Student: The target is 5-hydroxyisourate hydrolase from Eurotiomycetes: MASPITCHVLNTLSGTPAAGLKATLTLLSTSTSLPTNVSFHAVTNEDGRVKGWDSPTDTTLTELMDKFTAGERIPWSIKFDVGRWYEEKGVECFWPEVEVKFYVKKGERHYHVPVLVGPWTYTTYRGS

The starting nanobody, numbered sequentially along its chain, is: QVQLQESGGGLVQPGGSLRLSCAASGGTGITLWMSWVRQAPGEGREWVSSIDVNSGRTFYADSVKGRFTIARDNVKNTLYLLMDSLKSDDTAVYYCAKIDLLPDGDLSLHWGQGTQVTVSS

Computed backbone of the complex, before any changes:
Amino acid sequence: MASPITCHVLNTLSGTPAAGLKATLTLLSTSTSLPTNVSFHAVTNEDGRVKGWDSPTDTTLTELMDKFTAGERIPWSIKFDVGRWYEEKGVECFWPEVEVKFYVKKGERHYHVPVLVGPWTYTTYRGS
Amino acid sequence: QVQLQESGGGLVQPGGSLRLSCAASGGTGITLWMSWVRQAPGEGREWVSSIDVNSGRTFYADSVKGRFTIARDNVKNTLYLLMDSLKSDDTAVYYCAKIDLLPDGDLSLHWGQGTQVTVSS
């Protein structure tokens, strides 16, 4: 079963996947029924993709998302540790990190966040 | 179905010049970035230069800055690399790479088969 939230990161500097990039998915909700600032962690694979997230607690991403009220828009972020990732490669990067914030609604089964990263620019889009 | 065809490589003396071309065809995506990447014998791939297709902004590795120029002809969908003041260290297979945004919002990465540049006296 694919994760309800996925991302895909390419390194524009090298024309390659951004493999081994640390990503943190955080629930930013102000909803009265949901915990706030819950974070999930991943590292991009050889294709520059996150297909699943590690929870530091017993609550899975799917279990948490099942608690959404139908029609409610809940803010989330994915934070990519691009500054350290480039530093380890000997590349000076303008961004210490890149954080993309987006809304998630119950009833939409999947959200995809594609990101182009580079030392001087980054670009993101809503995927499917 | 994206196809990238590099051409223009060859044997050249130090201090000489070459112009590489990369003709792009096929695919259903919108081109976001194009790059030149090279690989010398026994080495890993080394980034050379990139162009942001939307803005036209260009980027160069320090090792080629001031000697190489990247350009794109949007009508012909062709990427160029003008190489001046060539050195023996520039000997490599040069690959064209392309990043597209697909209709479903995902990204795709494509590489050509490469063209050989040899700088030798």

All structures here are computed, so every effect on binding is a prediction rather than a measurement.

After L101A and D106Q in the binder, does binding go down?

Tutor: Yes, predicted binding drops sharply. In the starting CDR3 loop, Leu101 rests against target Tyr125, while Asp106 hydrogen-bonds to target His8 and His112 and forms a salt bridge with Arg49. The variant has no reliable bound structure. Losing either the bulk or the charge could be responsible, and the start remains the baseline.

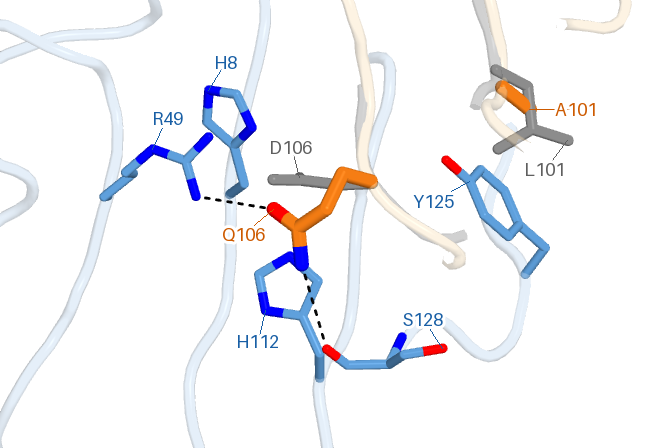
L101A and D106Q near target His8, Arg49, His112 and Tyr125, with old side chains gray, new ones orange and target residues blue. These views use one predicted model apiece and draw its polar contacts as dashes; the text follows the consensus of the predictions, so the two can differ.

Student: In what direction, if any, would G105I with D106I move binding?

Tutor: Downward, by prediction. Binder Gly105 only grazes target Pro114, Arg126 and Gly127. Isoleucine there may restrict the loop, and at 106 it cannot make aspartate's polar bonds, but the variant's placement is too uncertain to tell which matters.

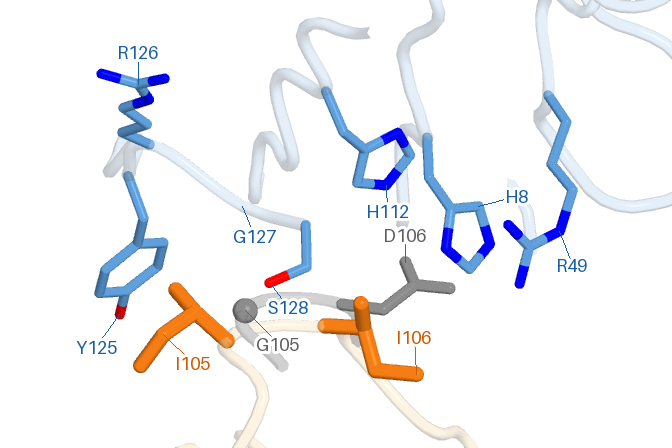
G105I and D106I near target His8, Arg49, His112, Arg126 and Gly127.

Student: Explain briefly how I30R with I99M changes binding.

Tutor: It boosts predicted binding, and the pair enters the baseline. Binder Ile99 lies against target Leu10, Thr12 and Leu116; the longer, unbranched Met99 keeps the first two and trades Leu116 for Gly15. In CDR1, Arg30 brushes target Tyr125, where Ile30 has no lasting contact. Binder Asp106 and Leu107 gain packing against target His112 and His8, respectively, while binder Asp104 loses its backbone hydrogen bonds to target Ser128. Neither substitution can take sole credit.

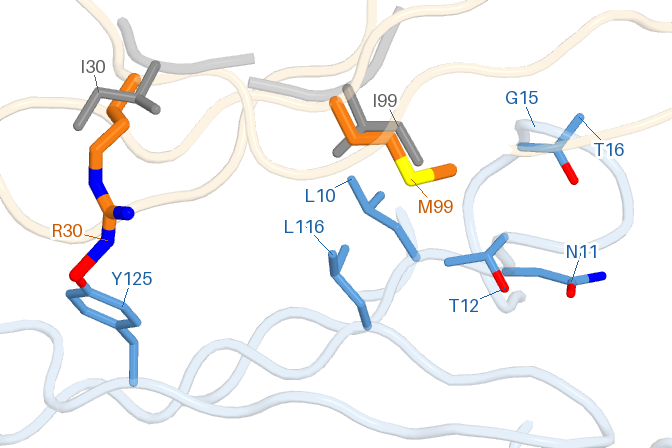
I30R and I99M with target Leu10, Thr12, Gly15, Leu116 and Tyr125.

Student: Could M99L give the binder a tighter hold?

Tutor: No, a far looser hold is predicted, with no dependable docking. Leucine is hydrophobic too, so the fit of binder Met99 against target Leu10, Thr12 and Gly15 probably depends on shape.

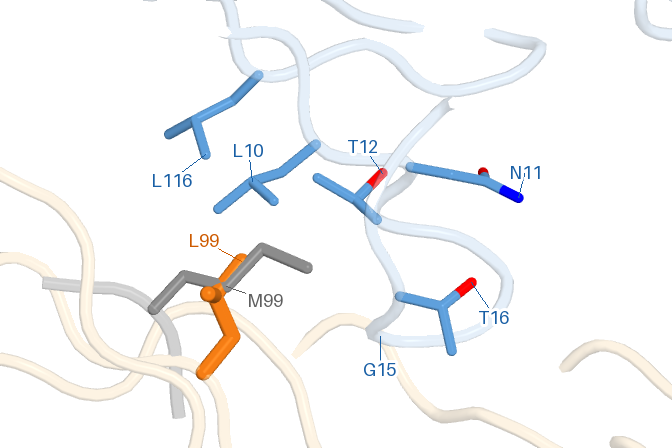
M99L beside target Leu10, Thr12, Gly15 and Leu116.

Student: After N54I and R57F, does binding fall?

Tutor: No, it is predicted to rise instead, and both are carried forward. Neither original CDR2 residue touches the target consistently. Afterward, binder Ile54 just skims target Tyr125 and Phe57 still has no steady partner, so the contacts do little to explain the gain.

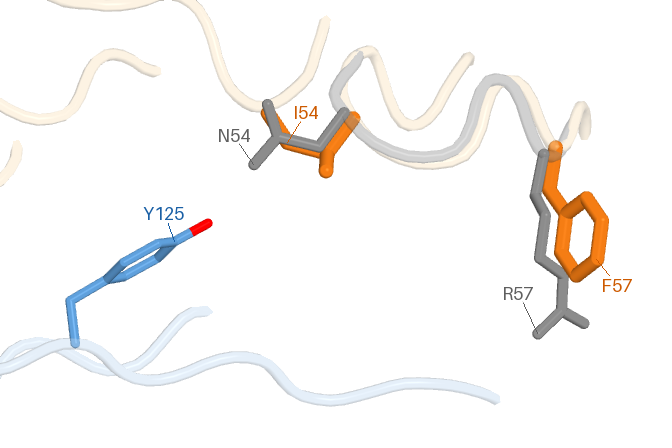
N54I and R57F with target Tyr125.

Student: Which way, if any, would R30I with M99I move binding?

Tutor: Steeply downward in the prediction, so the baseline stands. Binder position 30 has no stable contact either way. Met99 in this baseline meets target Leu10, Thr12, Gly15 and Leu116, and isoleucine gives up Gly15. Binder Leu107 also loses target His8, although binder Asp104 regains its backbone bonds to target Ser128. This largely mirrors the third step.

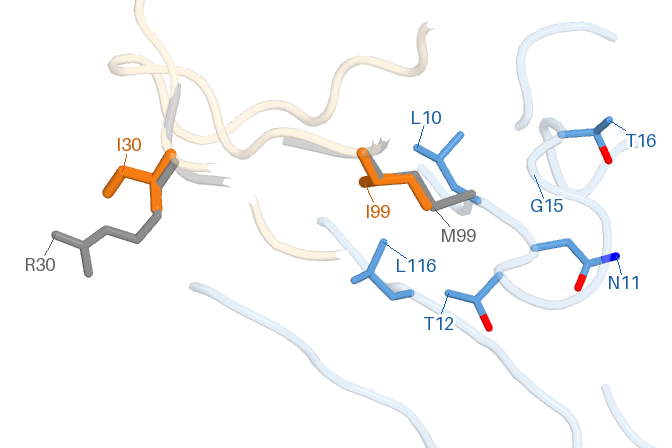
R30I and M99I with target Leu10, Thr12, Gly15 and Leu116.

Student: How does M99L with D104E change binding?

Tutor: It severely erodes predicted binding, leaving no trustworthy complex. Binder Asp104 only brushes target Gly127 and Ser128, and glutamate keeps its charge while adding length. M99L is already damaging alone, so this step shows only that D104E does not rescue it.

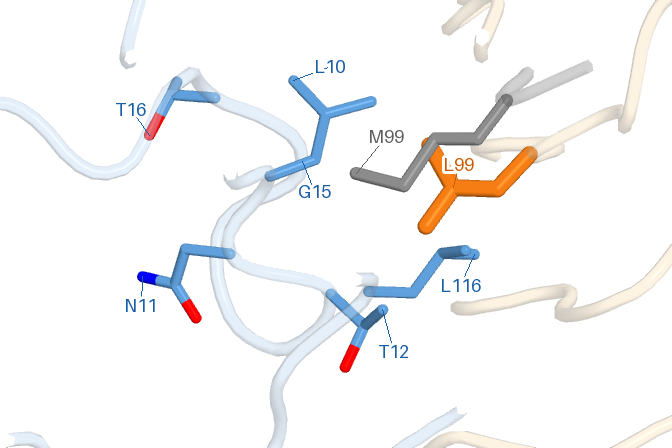
M99L among target Leu10, Thr12, Gly15 and Leu116.

Student: Could L107V tighten the hold?

Tutor: No, the modelled hold is much looser. Binder Leu107 spans target His8, Leu10, Pro114, Val115 and Leu116, all in strands. Valine, one carbon shorter, loses Val115 and Leu116. It gains a backbone hydrogen bond to His8, but that apparently cannot replace hydrophobic coverage of this surface.

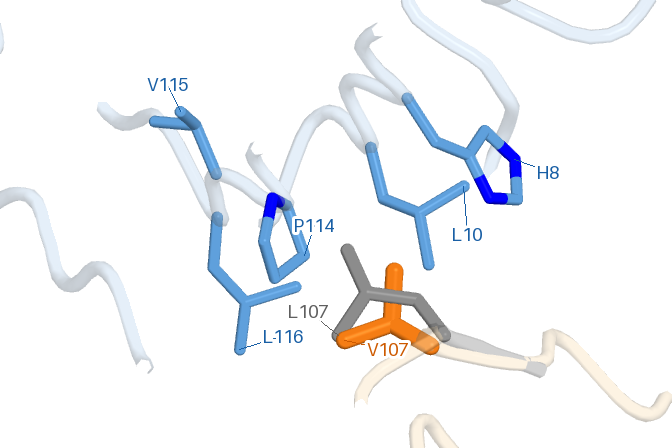
L107V against target His8, Leu10, Pro114, Val115 and Leu116.

Student: After D106Q and L107Y, does binding go down?

Tutor: Yes, it is expected to fall a long way, and no clear binding mode emerges. Glutamine removes the charge that pairs with target Arg49, and tyrosine may be too large for leucine's place against target Leu10, Pro114 and Leu116. Either could account for the loss.

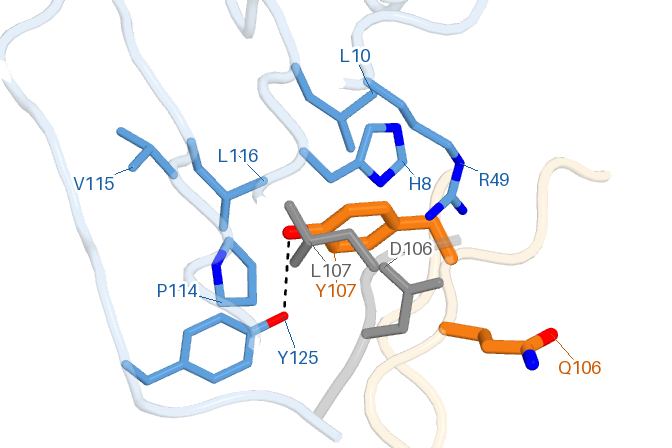
D106Q and L107Y near target His8, Leu10, Arg49, Pro114 and Leu116.

Student: In what direction, if any, would D104K with G105N shift binding?

Tutor: Far downward, as computed, without a reliable placement. Both original binder residues make only glancing contacts, around target Gly127, so lost packing is a poor explanation. The charge reversal or the loss of glycine's flexibility might disturb the loop carrying binder Asp106.

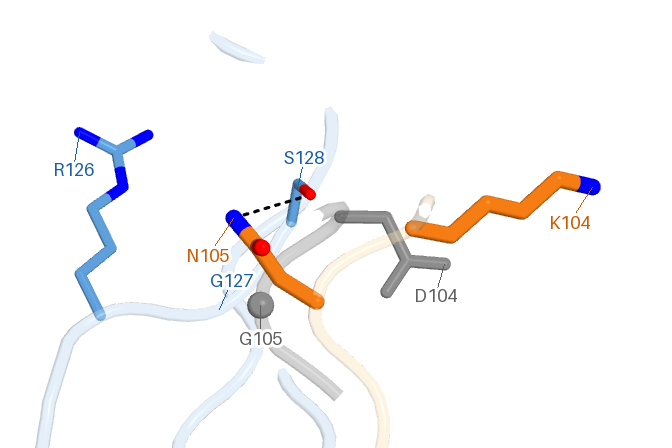
D104K and G105N near target Arg126, Gly127 and Ser128.

Student: Explain what L32I with S108N does to binding.

Tutor: It greatly weakens predicted binding. Binder Leu32 sits against target Leu116 and Tyr125, while binder Ser108 hardly reaches target Leu10. Isoleucine branches nearer the backbone and may fit less well, but the new contacts cannot be established, and the larger asparagine may also contribute.

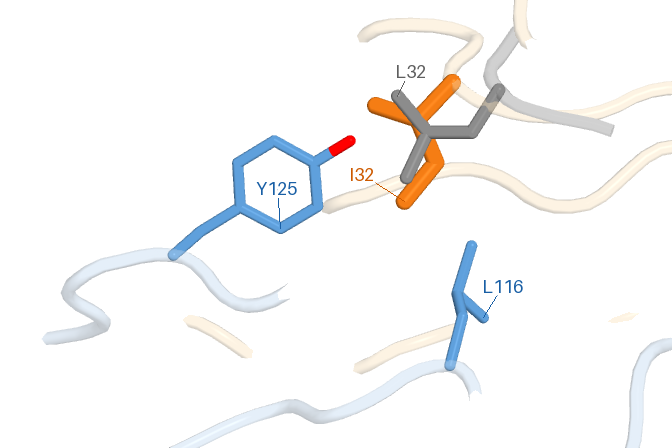
L32I beside target Leu116 and Tyr125.

Student: Could L32V with F59T give a firmer grip?

Tutor: No, a looser one is predicted. Binder Val32 keeps target Tyr125 but loses Leu116. Binder Phe59 lies against target Trp120 and Thr121, whereas threonine merely grazes Trp120. Binder Leu107 also loses target His8. Both substitutions shrink hydrophobic side chains, so reduced burial is a plausible cause.

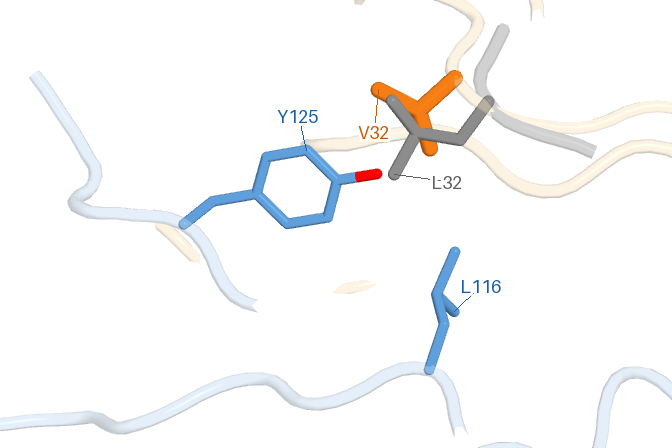
L32V beside target Leu116 and Tyr125.

Student: After L101I, does binding drop?

Tutor: No, predicted binding stays about level. Binder Ile101 keeps leucine's contact with target Tyr125 and adds Pro114. The site seems to accept either isomer, and the extra contact brings no evident benefit, so the baseline keeps leucine.

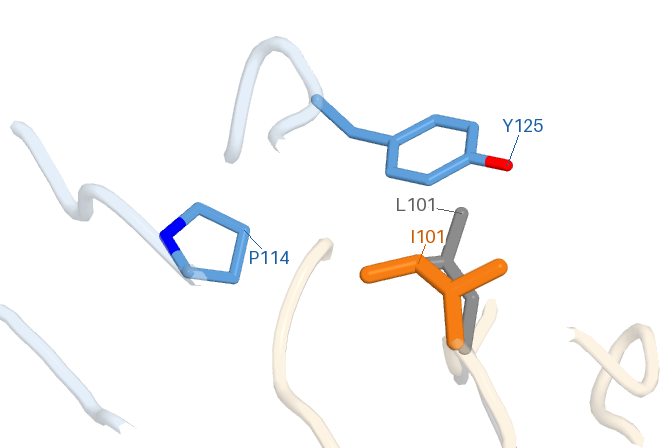
L101I with target Pro114 and Tyr125.

Student: Which way, if any, would A97V move binding?

Tutor: Strongly upward in the prediction, and it joins the baseline. Binder Ala97, at the base of CDR3, has no steady contact, but valine reaches target Gly15. Glycine leaves its backbone accessible, so valine's two extra methyl groups probably fill a gap against that target loop.

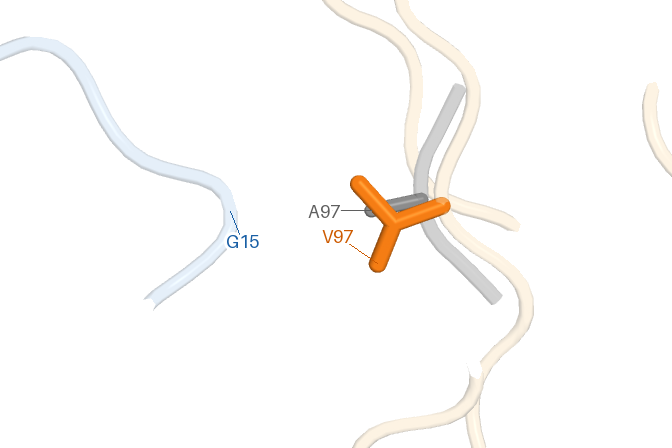
A97V beside target Gly15.

Student: How does W33Y with D106H change binding?

Tutor: It erodes modelled binding badly. Binder Tyr33 keeps tryptophan's contact with target Thr12 and adds Leu116. Binder His106 still leans on target His112, but the hydrogen bonds to His8 and His112 disappear, and the salt bridge to Arg49 becomes a hydrogen bond. That depleted network is the likelier cause, though W33Y is not tested alone.

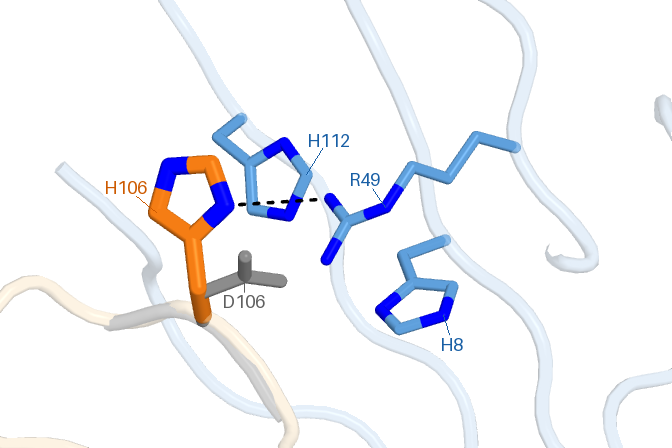
D106H among target His8, Arg49 and His112.

Student: Could V97A with G105D tighten the hold?

Tutor: No, the expected hold is far looser. Binder Ala97 loses target Gly15. Where glycine makes only light contact, binder Asp105 packs against target Pro114 and Arg126, forms a salt bridge with Arg126 and hydrogen-bonds to the Gly127 backbone. Binder Trp33 also gains target Thr121. Given the effect of A97V alone, losing valine probably outweighs these additions.

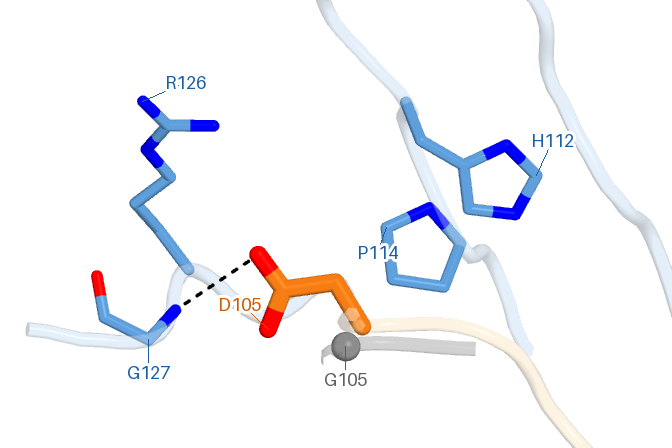
G105D near target His112, Pro114, Arg126 and Gly127.

Student: After F59M and D106Q, does binding go down?

Tutor: Yes, predicted binding falls heavily. Binder Met59 preserves the packing against target Trp120 and Thr121. Binder Gln106 still touches target His112 and hydrogen-bonds to Arg49, but lacks the salt bridge and the bonds to the histidines. Although binder Asp104 gains a backbone bond to target Ser128, the pattern again suggests that this polar site prefers a short, negative side chain.

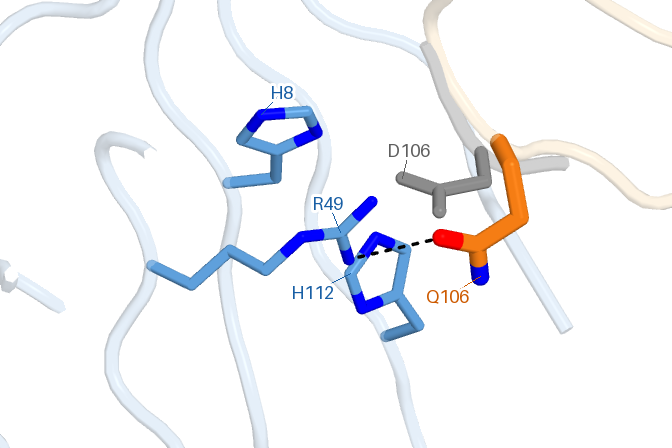
D106Q among target His8, Arg49 and His112.

Student: In what direction, if any, would M99I with G105D move binding?

Tutor: Neither way; predicted binding roughly stays put, as does the baseline. Binder Ile99 keeps target Leu10 and Leu116 but loses Thr12 and Gly15, and binder Leu109 loses target Pro17. Binder Asp105 packs against target Pro114 and Arg126 and bonds to the Gly127 backbone, here without a salt bridge. Gains may offset losses, or binder Val97 may make methionine less necessary.

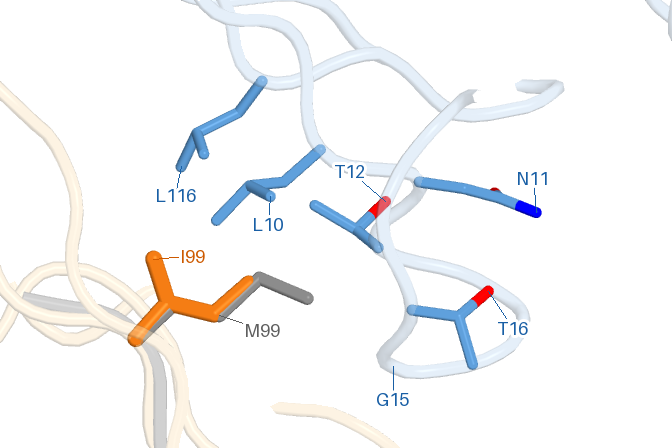
M99I beside target Leu10, Thr12, Gly15 and Leu116.

Student: Which design comes out best overall?

Tutor: The one carrying I30R, N54I, R57F, A97V and I99M. It is predicted to bind far better than the start, with a confidently modelled interface.

Its sequence is: QVQLQESGGGLVQPGGSLRLSCAASGGTGRTLWMSWVRQAPGEGREWVSSIDVISGFTFYADSVKGRFTIARDNVKNTLYLLMDSLKSDDTAVYYCVKMDLLPDGDLSLHWGQGTQVTVSS

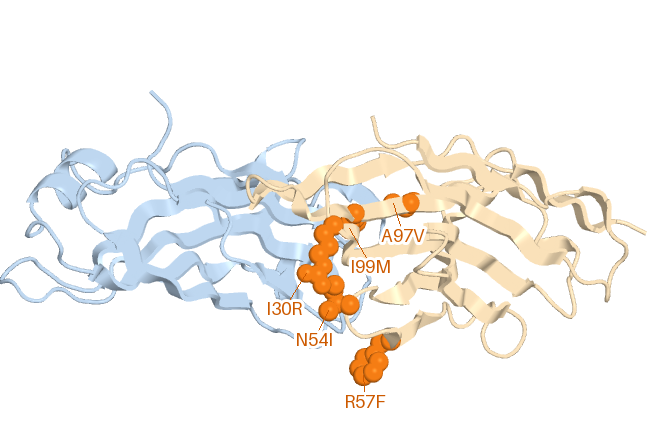
The whole final complex, with the target pale blue, the binder pale orange and side chains that differ from the start as orange spheres.

Student: What does this target want from a binder?

Tutor: The predictions favor closely fitted hydrophobic side chains beside a polar anchor, mostly in CDR3. Binder Val97 covers target Gly15, Met99 reaches across target Leu10, Thr12, Gly15 and Leu116, and binder Leu107 spans the target's strands. Single substitutions argue against alanine at 97, leucine at 99 and valine at 107. Isoleucine at 99 keeps pace only alongside Val97 and Asp105.

The likely anchor is binder Asp106, facing target His8, Arg49 and His112. Every design replacing it fares worse, though each also carries a second substitution.

Around this core, the predictions favor keeping binder Leu32 against target Leu116 and Tyr125 and a large hydrophobic side chain at 59 against target Trp120, since shrinking both is unfavorable. Binder position 101 accepts leucine or isoleucine. Binder Trp33, Trp47, Leu109 and Trp111 line the target's stretch from Thr12 to Pro17, though their individual worth is untested. Avoid giving up the fitted core or the aspartate for extra contacts elsewhere, as no such trade improves predicted binding here.